# Fitting a nanobody to a bacterial nucleotidyl transferase domain

How can one small binder meet both a polar, partly charged helix and a strand bearing hydrophobic side chains? Polar groups need partners to replace the water they lose, while hydrophobic ones need a close fit. This site belongs to a bacterial polymerase nucleotidyl transferase domain-containing protein.

Target sequence: MLYTSDTSRQIENIANLLADELNPERIILFGSYAWGVPAKDSDLDLLVIVPESDLKPTRRAIKAHRCLIGIPVAVDILVRTKAEVERAKTIPSSLIKKIVEKGKIIF

Starting nanobody: QVQLVESGGGLVQAEGSLRLSCLVSGDIFGSSFLGWYRQAPGKQREFVARINSTGGTHYADSVRGRFTISKDNSKKTLYLQMGSLQPEDTAVYYCRLVRYEDYWGQGTQVTVSS

The two are predicted to dock like this:
Amino acid sequence: MLYTSDTSRQIENIANLLADELNPERIILFGSYAWGVPAKDSDLDLLVIVPESDLKPTRRAIKAHRCLIGIPVAVDILVRTKAEVERAKTIPSSLIKKIVEKGKIIF
Amino acid sequence: QVQLVESGGGLVQAEGSLRLSCLVSGDIFGSSFLGWYRQAPGKQREFVARINSTGGTHYADSVRGRFTISKDNSKKTLYLQMGSLQPEDTAVYYCRLVRYEDYWGQGTQVTVSS
């Protein structure tokens, strides 16, 4: 997986911010930046795996986006618990299974 | 090829101290997330401490105030200074490095006797 140095620095910065805010077990890059050819305006697609959460997934995503206010890169964030990820891995064709198996670990 | 080699484990009495080291081979040390994890017999592997690529540190509640994570970029070495050790700190300690892939060391045993 090859990025420009500026793109790599932005991914690093985003991972630092998410790690500080969410204290995740893992953050995985997917989508065009992991599997394809990103366009200039492509979002960074991230799966954030946390040990547990009392929040609904949409509320988790809102919390994650708040720590990235002011970052000049568009990011699409999925936040899932470890239990949710393990369940999704049992489903053939699930997006989460593909992300865990083929994505690029950034945390 | 990236390899992580832990050292510094051993047997120590309660309230004692140890310093673990993790030597990283390869060129990816400086812009990586680095951390320590541990696994006690019959337990799941758990987070101990991490140092982010910008130098920020984070600790599990069970070790906060007793353990200090640090790194030396010139030596490509990650450290864990462990103080006030208790029997419940007994575990295999693993070094972890993340840079687009997840790298783990083989582990070093820490045994704290009462």

All structures and binding changes here come from a model's predictions, not from measurement. Residues are numbered sequentially along each chain, without an antibody numbering scheme. Mutations are always in the nanobody, and each step builds on and is compared with the running best, initially the starting design.

1. What does V to I at position 98, in CDR3, do? The starting design has no reliable placement on the target, so the contacts of V98 are unknown. Predicted affinity decreases. The variant cannot be placed either, leaving the loss unexplained.

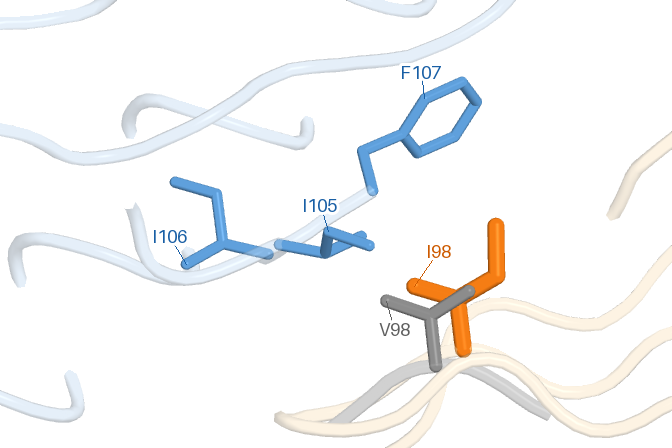
V to I at position 98 near target I105, I106 and F107, with the old side chain gray, the new one orange and target residues blue. The close-ups each come from a single predicted structure, whose polar contacts are dashed; only those that persist from model to model count as bonds in the text.

2. How does D to W at position 102, another CDR3 site with no known partners, fare? The variant is predicted to bind more weakly. Its position remains too uncertain to suggest why.

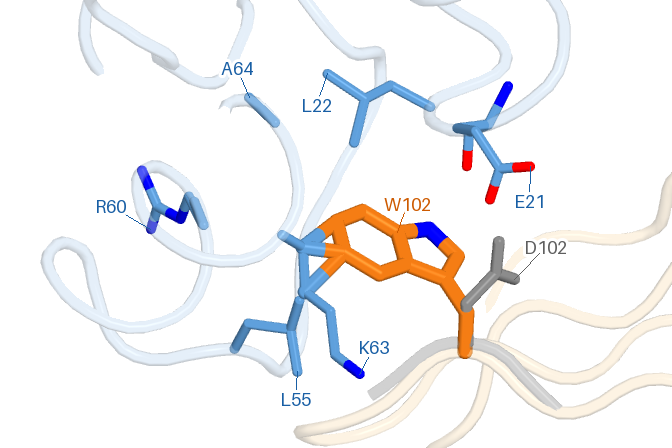
D to W at position 102, with the old binder laid onto the new pose near target L22, L55, R60 and K63.

3. What follows from T to N at position 54, in CDR2, with V to M at position 98? Neither old residue has dependable contacts. The result is a predicted loss, again with no trustworthy structure to interpret.

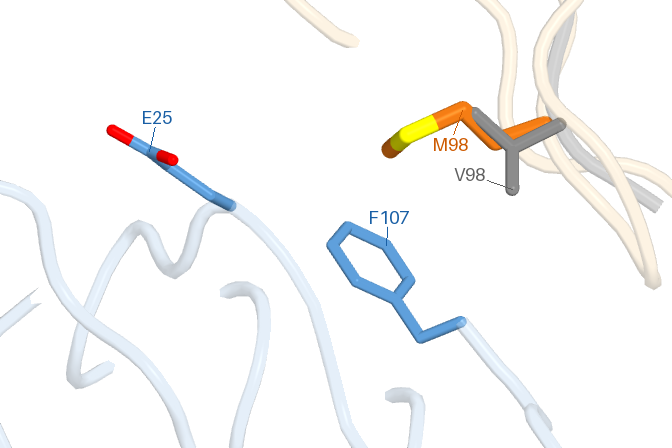
V to M at position 98, with the old binder laid onto the new pose near target E25 and F107.

4. What about Y to F at position 100 with E to G at position 101? The contacts of these CDR3 residues are also unknown. Predicted affinity increases, and the pair enters the running best. The nanobody now has a defined position, with F100 against target M1, Y3 and S8. G101 makes no lasting contact, but its flexibility may help the loop settle. This step does not separate the two mutations.

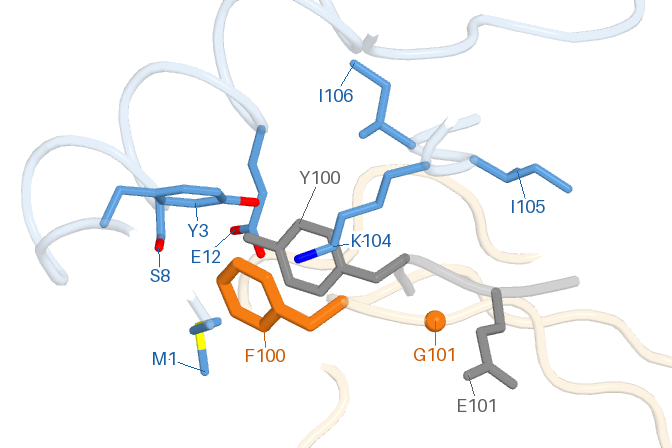
Y to F at position 100 and E to G at position 101, near target M1, Y3, S8 and I105.

5. What happens with V to T at position 98 and F to Y at position 100? V98 rests on target I105, I106 and F107, and F100 on target M1, Y3 and S8. There is a predicted loss, and the placement becomes uncertain again. Each mutation adds a hydroxyl near hydrophobic surface, where burying it could be costly.

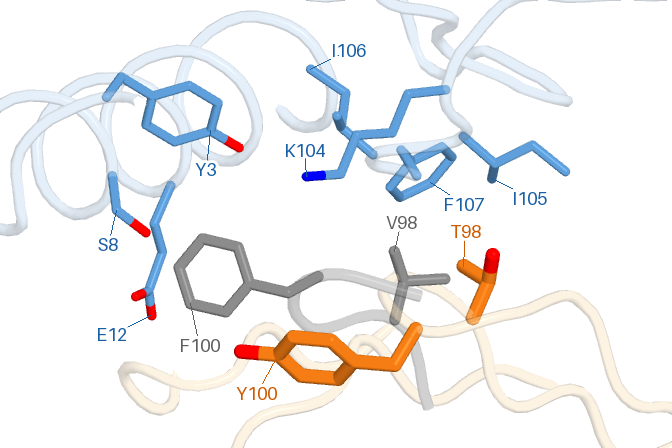
V to T at position 98 and F to Y at position 100, near target Y3, S8 and I105 to F107.

6. What comes of S to H at position 31, T to G at position 54 and G to S at position 56? S31, in CDR1, grazes target E12 and N16, while the others have no steady partners. The variant is predicted to bind more tightly and becomes the running best. H31 hydrogen-bonds to target E12, the G54 backbone to target N16, and S56 to target D20. Nanobody F33 also settles against the helix, although S32 loses a bond to the target I106 backbone. Better pairing along the helix probably explains the joint gain.

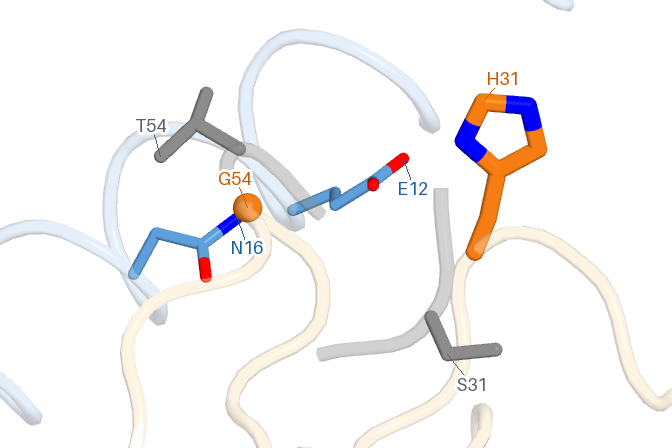
S to H at position 31 and T to G at position 54, beside target E12 and N16.

7. How do H to Y at position 58 and V to I at position 98 fare? H58 hydrogen-bonds to target D20, and V98 lies against target I105 to F107. Predicted affinity decreases sharply, and no reliable arrangement remains. Both replacements are larger, so crowding is possible.

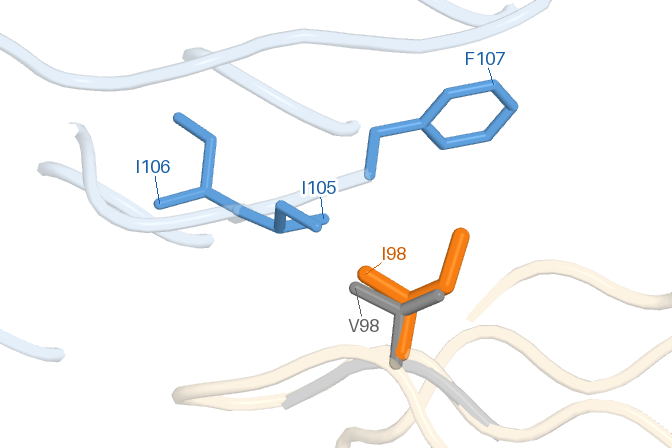
V to I at position 98, laid onto the earlier pose beside target I105, I106 and F107.

8. What does F to Y at position 100 do alone? F100 now nestles among target Y3, S8, I11, K104 and I106, with its backbone bonded to K104 and I105. Predicted affinity is essentially unchanged, and the running best keeps F. Y100 covers a similar patch and retains the I105 bond, so the hydroxyl seems tolerable. This hints that G101 matters in step 4 and T98 in step 5, though the backgrounds differ.

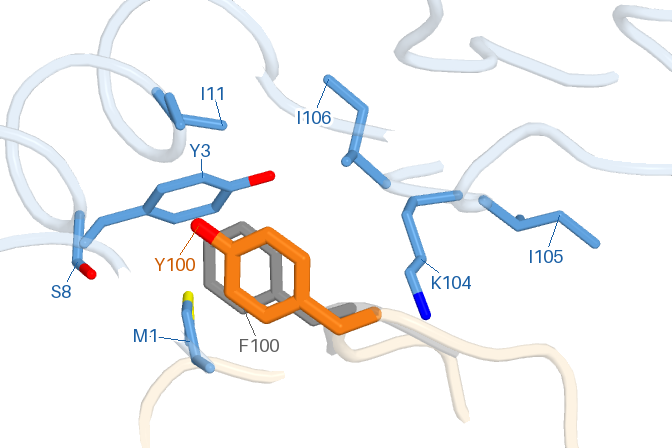
F to Y at position 100 among target M1, Y3, I11 and I106.

9. And if F to Y at position 100 comes with G to L at position 101? F100 fills its patch, and G101 now bonds backbone to backbone with target I105. This version is predicted to bind more weakly. Both new residues merely brush I105. Since Y100 alone is neutral, leucine is the likely cause, perhaps because the loop needs glycine to approach the strand.

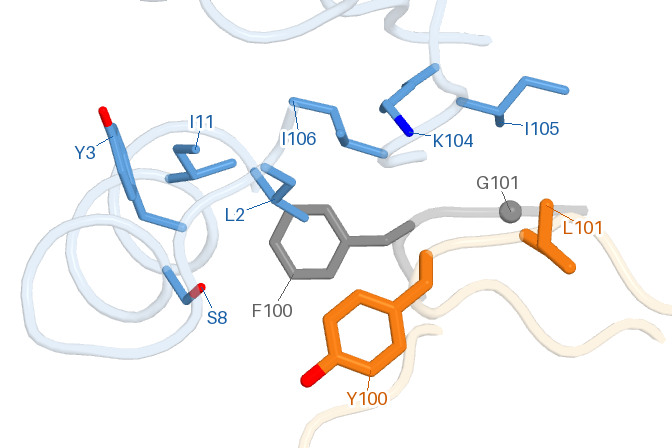
F to Y at position 100 and G to L at position 101, near target Y3, I11 and K104 to I106.

10. What is the effect of R to K at position 50, S to L at position 56 and D to S at position 102? R50 hydrogen-bonds to target N23 and the A19 backbone and leans on F107. S56 bonds to target D20, and D102 forms a salt bridge with target R26. A large predicted loss follows. The nanobody cannot be placed reliably, plausibly because several polar pairings are disturbed together.

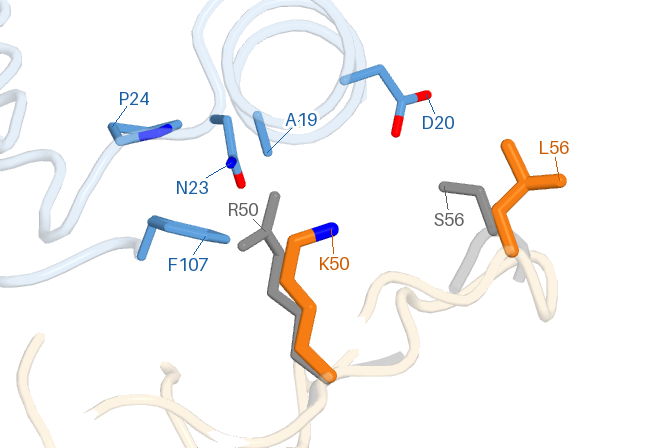
R to K at position 50 and S to L at position 56, laid onto the earlier pose near target A19, D20, N23 and F107.

11. What about R to K at position 50, N to I at position 52 and F to Y at position 100? R50 and F100 have the partners just described, and N52 hydrogen-bonds to target D20. Predicted affinity decreases steeply, and the placement is uncertain. Step 8 points to the CDR2 mutations: lysine offers fewer hydrogen bonds than arginine, and isoleucine's side chain offers none.

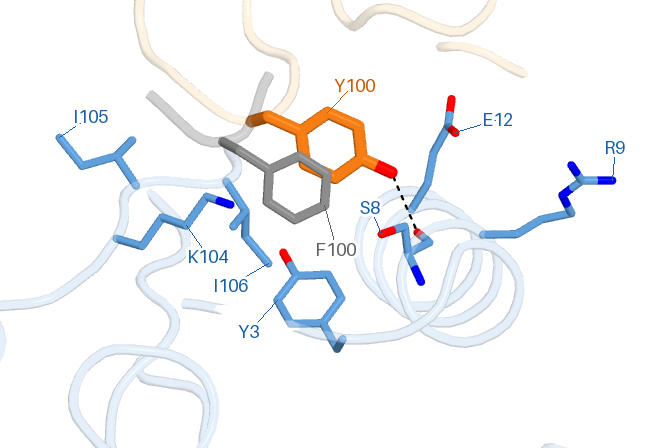
F to Y at position 100 near target Y3, S8 and K104 to I106.

12. What results from G to S at position 30, H to S at position 31 and S to G at position 56? G30 has no regular partner, H31 bonds to target E12, and S56 to target D20. The outcome is a predicted loss. S31 only skims E12, and neither S30 nor G56 holds a contact, so the missing helix bonds are the likely cost.

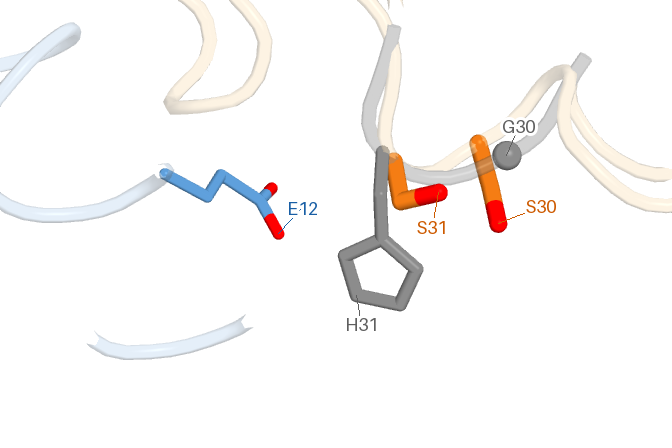
G to S at position 30 and H to S at position 31, beside target E12.

13. How does F to W at position 33 fare? F33 sits against target A15, N16 and F107, between helix and strand. The variant is predicted to bind far more weakly. It has no dependable placement, suggesting that the larger ring does not fit this junction.

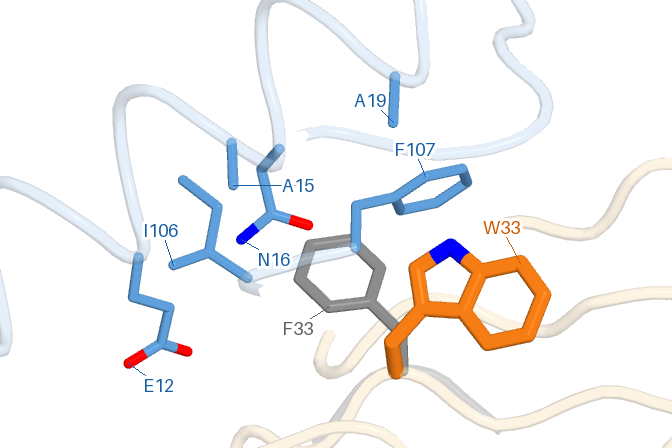
F to W at position 33, laid onto the earlier pose near target A15, N16 and F107.

14. What do S to R at position 53 and F to D at position 100 bring? S53 hydrogen-bonds to target E12 and N16, and F100 occupies the patch around target I11. Predicted affinity decreases. The nanobody shifts, R53 reaches the target I106 backbone, and D100 finds no stable partner. A carboxylate probably suits that largely hydrophobic patch poorly, though arginine's bulk may contribute.

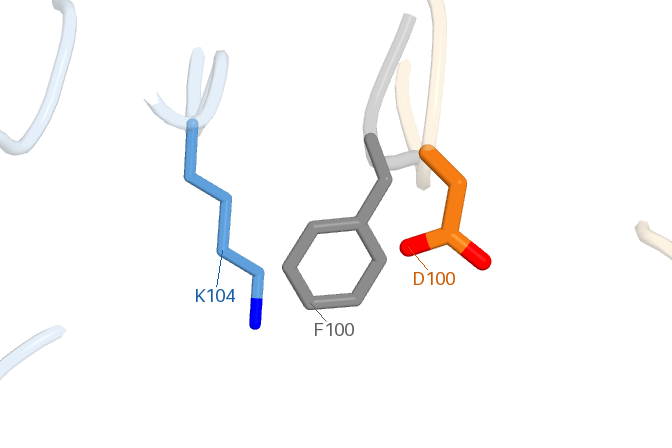
F to D at position 100, with the old binder laid onto the new pose near target K104.

15. What happens with H to N at position 31, N to K at position 52 and G to V at position 101? The old residues bond to target E12, D20 and I105, respectively. The predicted loss is large, with no reliable contacts to explain it. Valine may hinder the loop as leucine seems to, but any of the three could be responsible.

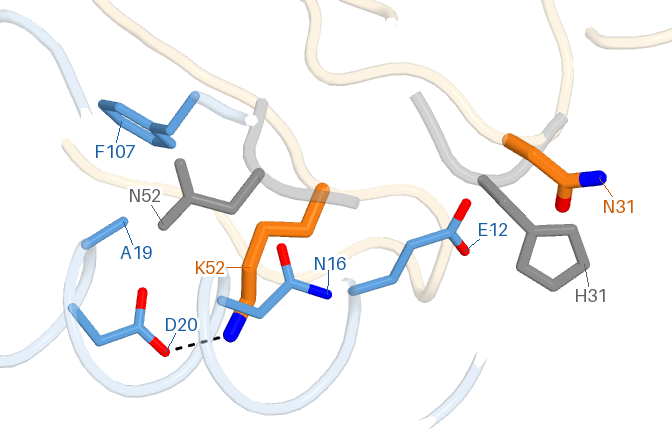
N to K at position 52 and H to N at position 31, near target E12, N16 and D20.

16. What of S to L at position 53, F to G at position 100 and G to I at position 101? S53 bonds to the target helix, while F100 and G101 hold the strand. The variant is predicted to bind more weakly. L53 lacks serine's side-chain bonds, G100 keeps only its backbone bond to target I105, and I101 hardly reaches that residue. Nanobody G54, S56 and H58 also lose helix bonds, so the cost is probably spread widely.

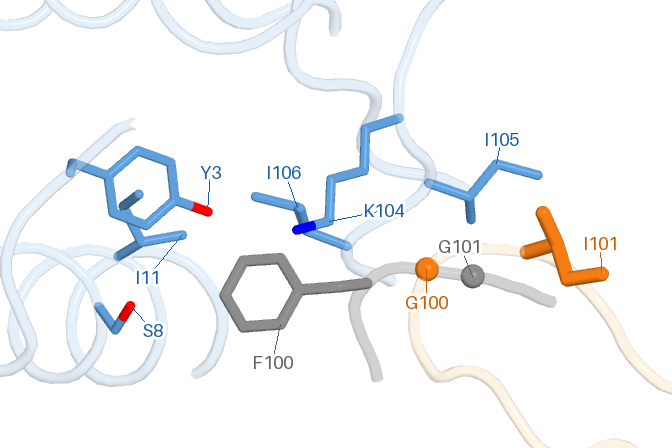
F to G at position 100 and G to I at position 101, near target Y3, I11 and K104 to I106.

17. What does R to Y at position 99 do? R99 makes only glancing contact with target E12 and I105. Predicted affinity increases greatly, and Y99 joins the running best. It only grazes target S8 and R9, so its own contacts do not explain the gain. However, nanobody H31 now touches and bonds to target R9, and H58 switches from target D20 to N23. Removing a positive charge near R9 may allow this adjustment.

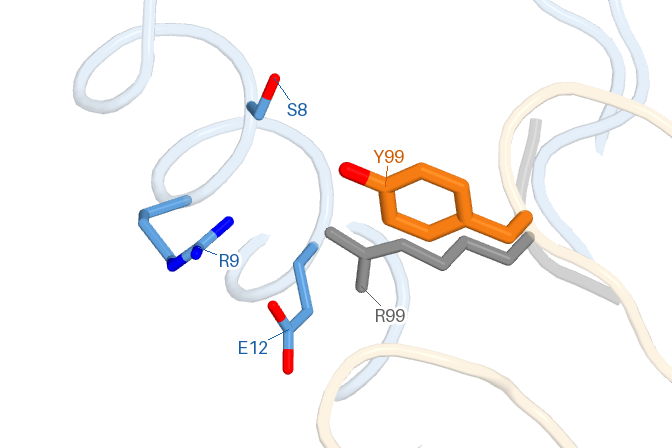
R to Y at position 99 near target S8, R9 and E12.

18. How do H to S at position 31, H to Y at position 58 and V to T at position 98 fare? H31 engages target R9 and E12, H58 target N23, and V98 the hydrophobic strand. A large predicted loss results. Y58 bonds to target D20 and T98 keeps valine's neighbors, but S31 scarcely reaches E12. Lost histidine contacts and a buried threonine hydroxyl could both contribute.

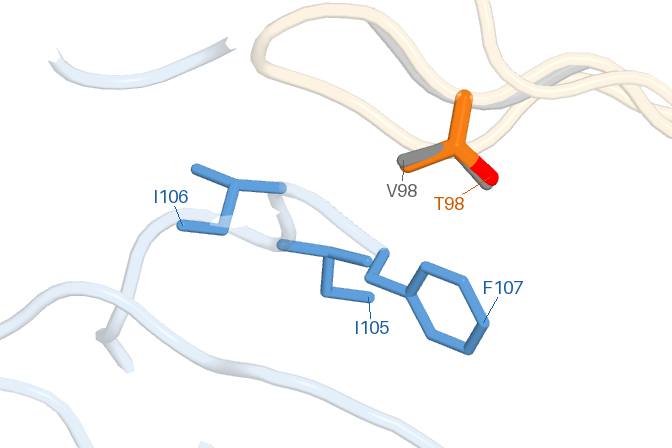
V to T at position 98 against target I105, I106 and F107.

19. What if H to S at position 31 and V to T at position 98 come without the third mutation? H31 again starts on target R9 and E12, and V98 on the strand. Predicted affinity decreases sharply. S31 and T98 sit much as in step 18, so a large loss does not require Y58, but their separate shares remain unknown.

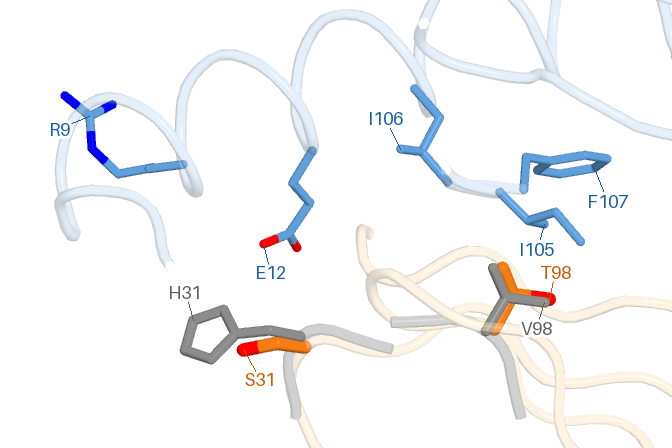
V to T at position 98 and H to S at position 31, near target R9, E12 and I105 to F107.

The best design overall comes from step 17 and carries H31, G54, S56, Y99, F100 and G101. It is predicted to bind far more tightly than the start, with a confidently modelled interface.

Final sequence: QVQLVESGGGLVQAEGSLRLSCLVSGDIFGHSFLGWYRQAPGKQREFVARINSGGSTHYADSVRGRFTISKDNSKKTLYLQMGSLQPEDTAVYYCRLVYFGDYWGQGTQVTVSS

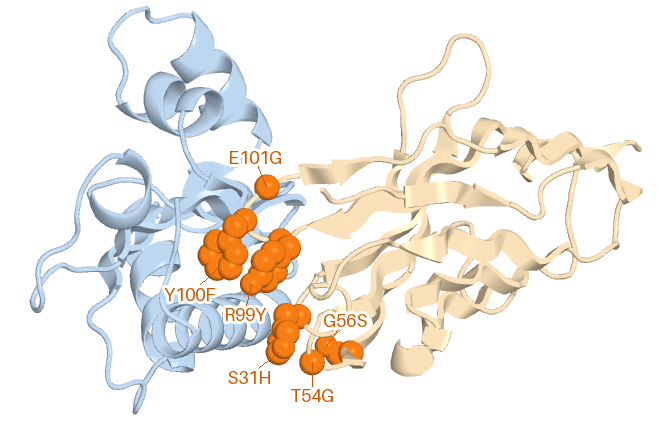
The final complex, with the target pale blue, the nanobody pale orange and side chains that differ from the start as orange spheres.

Along the target helix and the loop after it, the predictions favor hydrogen-bonding partners: H31 for target R9 and E12, S53 for E12 and N16, the G54 backbone for N16, N52 and S56 for D20, and R50 and H58 for N23. Around the target strand they favor fitted hydrophobic side chains, namely F33, V98 and either F or Y at position 100. Nanobody G101 adds a backbone bond to target I105, and D102 pairs with target R26. At position 99, tyrosine is strongly preferred to arginine despite little direct contact.

The predictions argue most clearly against tryptophan at position 33 and bulk at position 101. They also disfavor replacing V98, removing the ring at position 100 and stripping the helix of its polar partners, although that evidence comes mostly from combined mutations.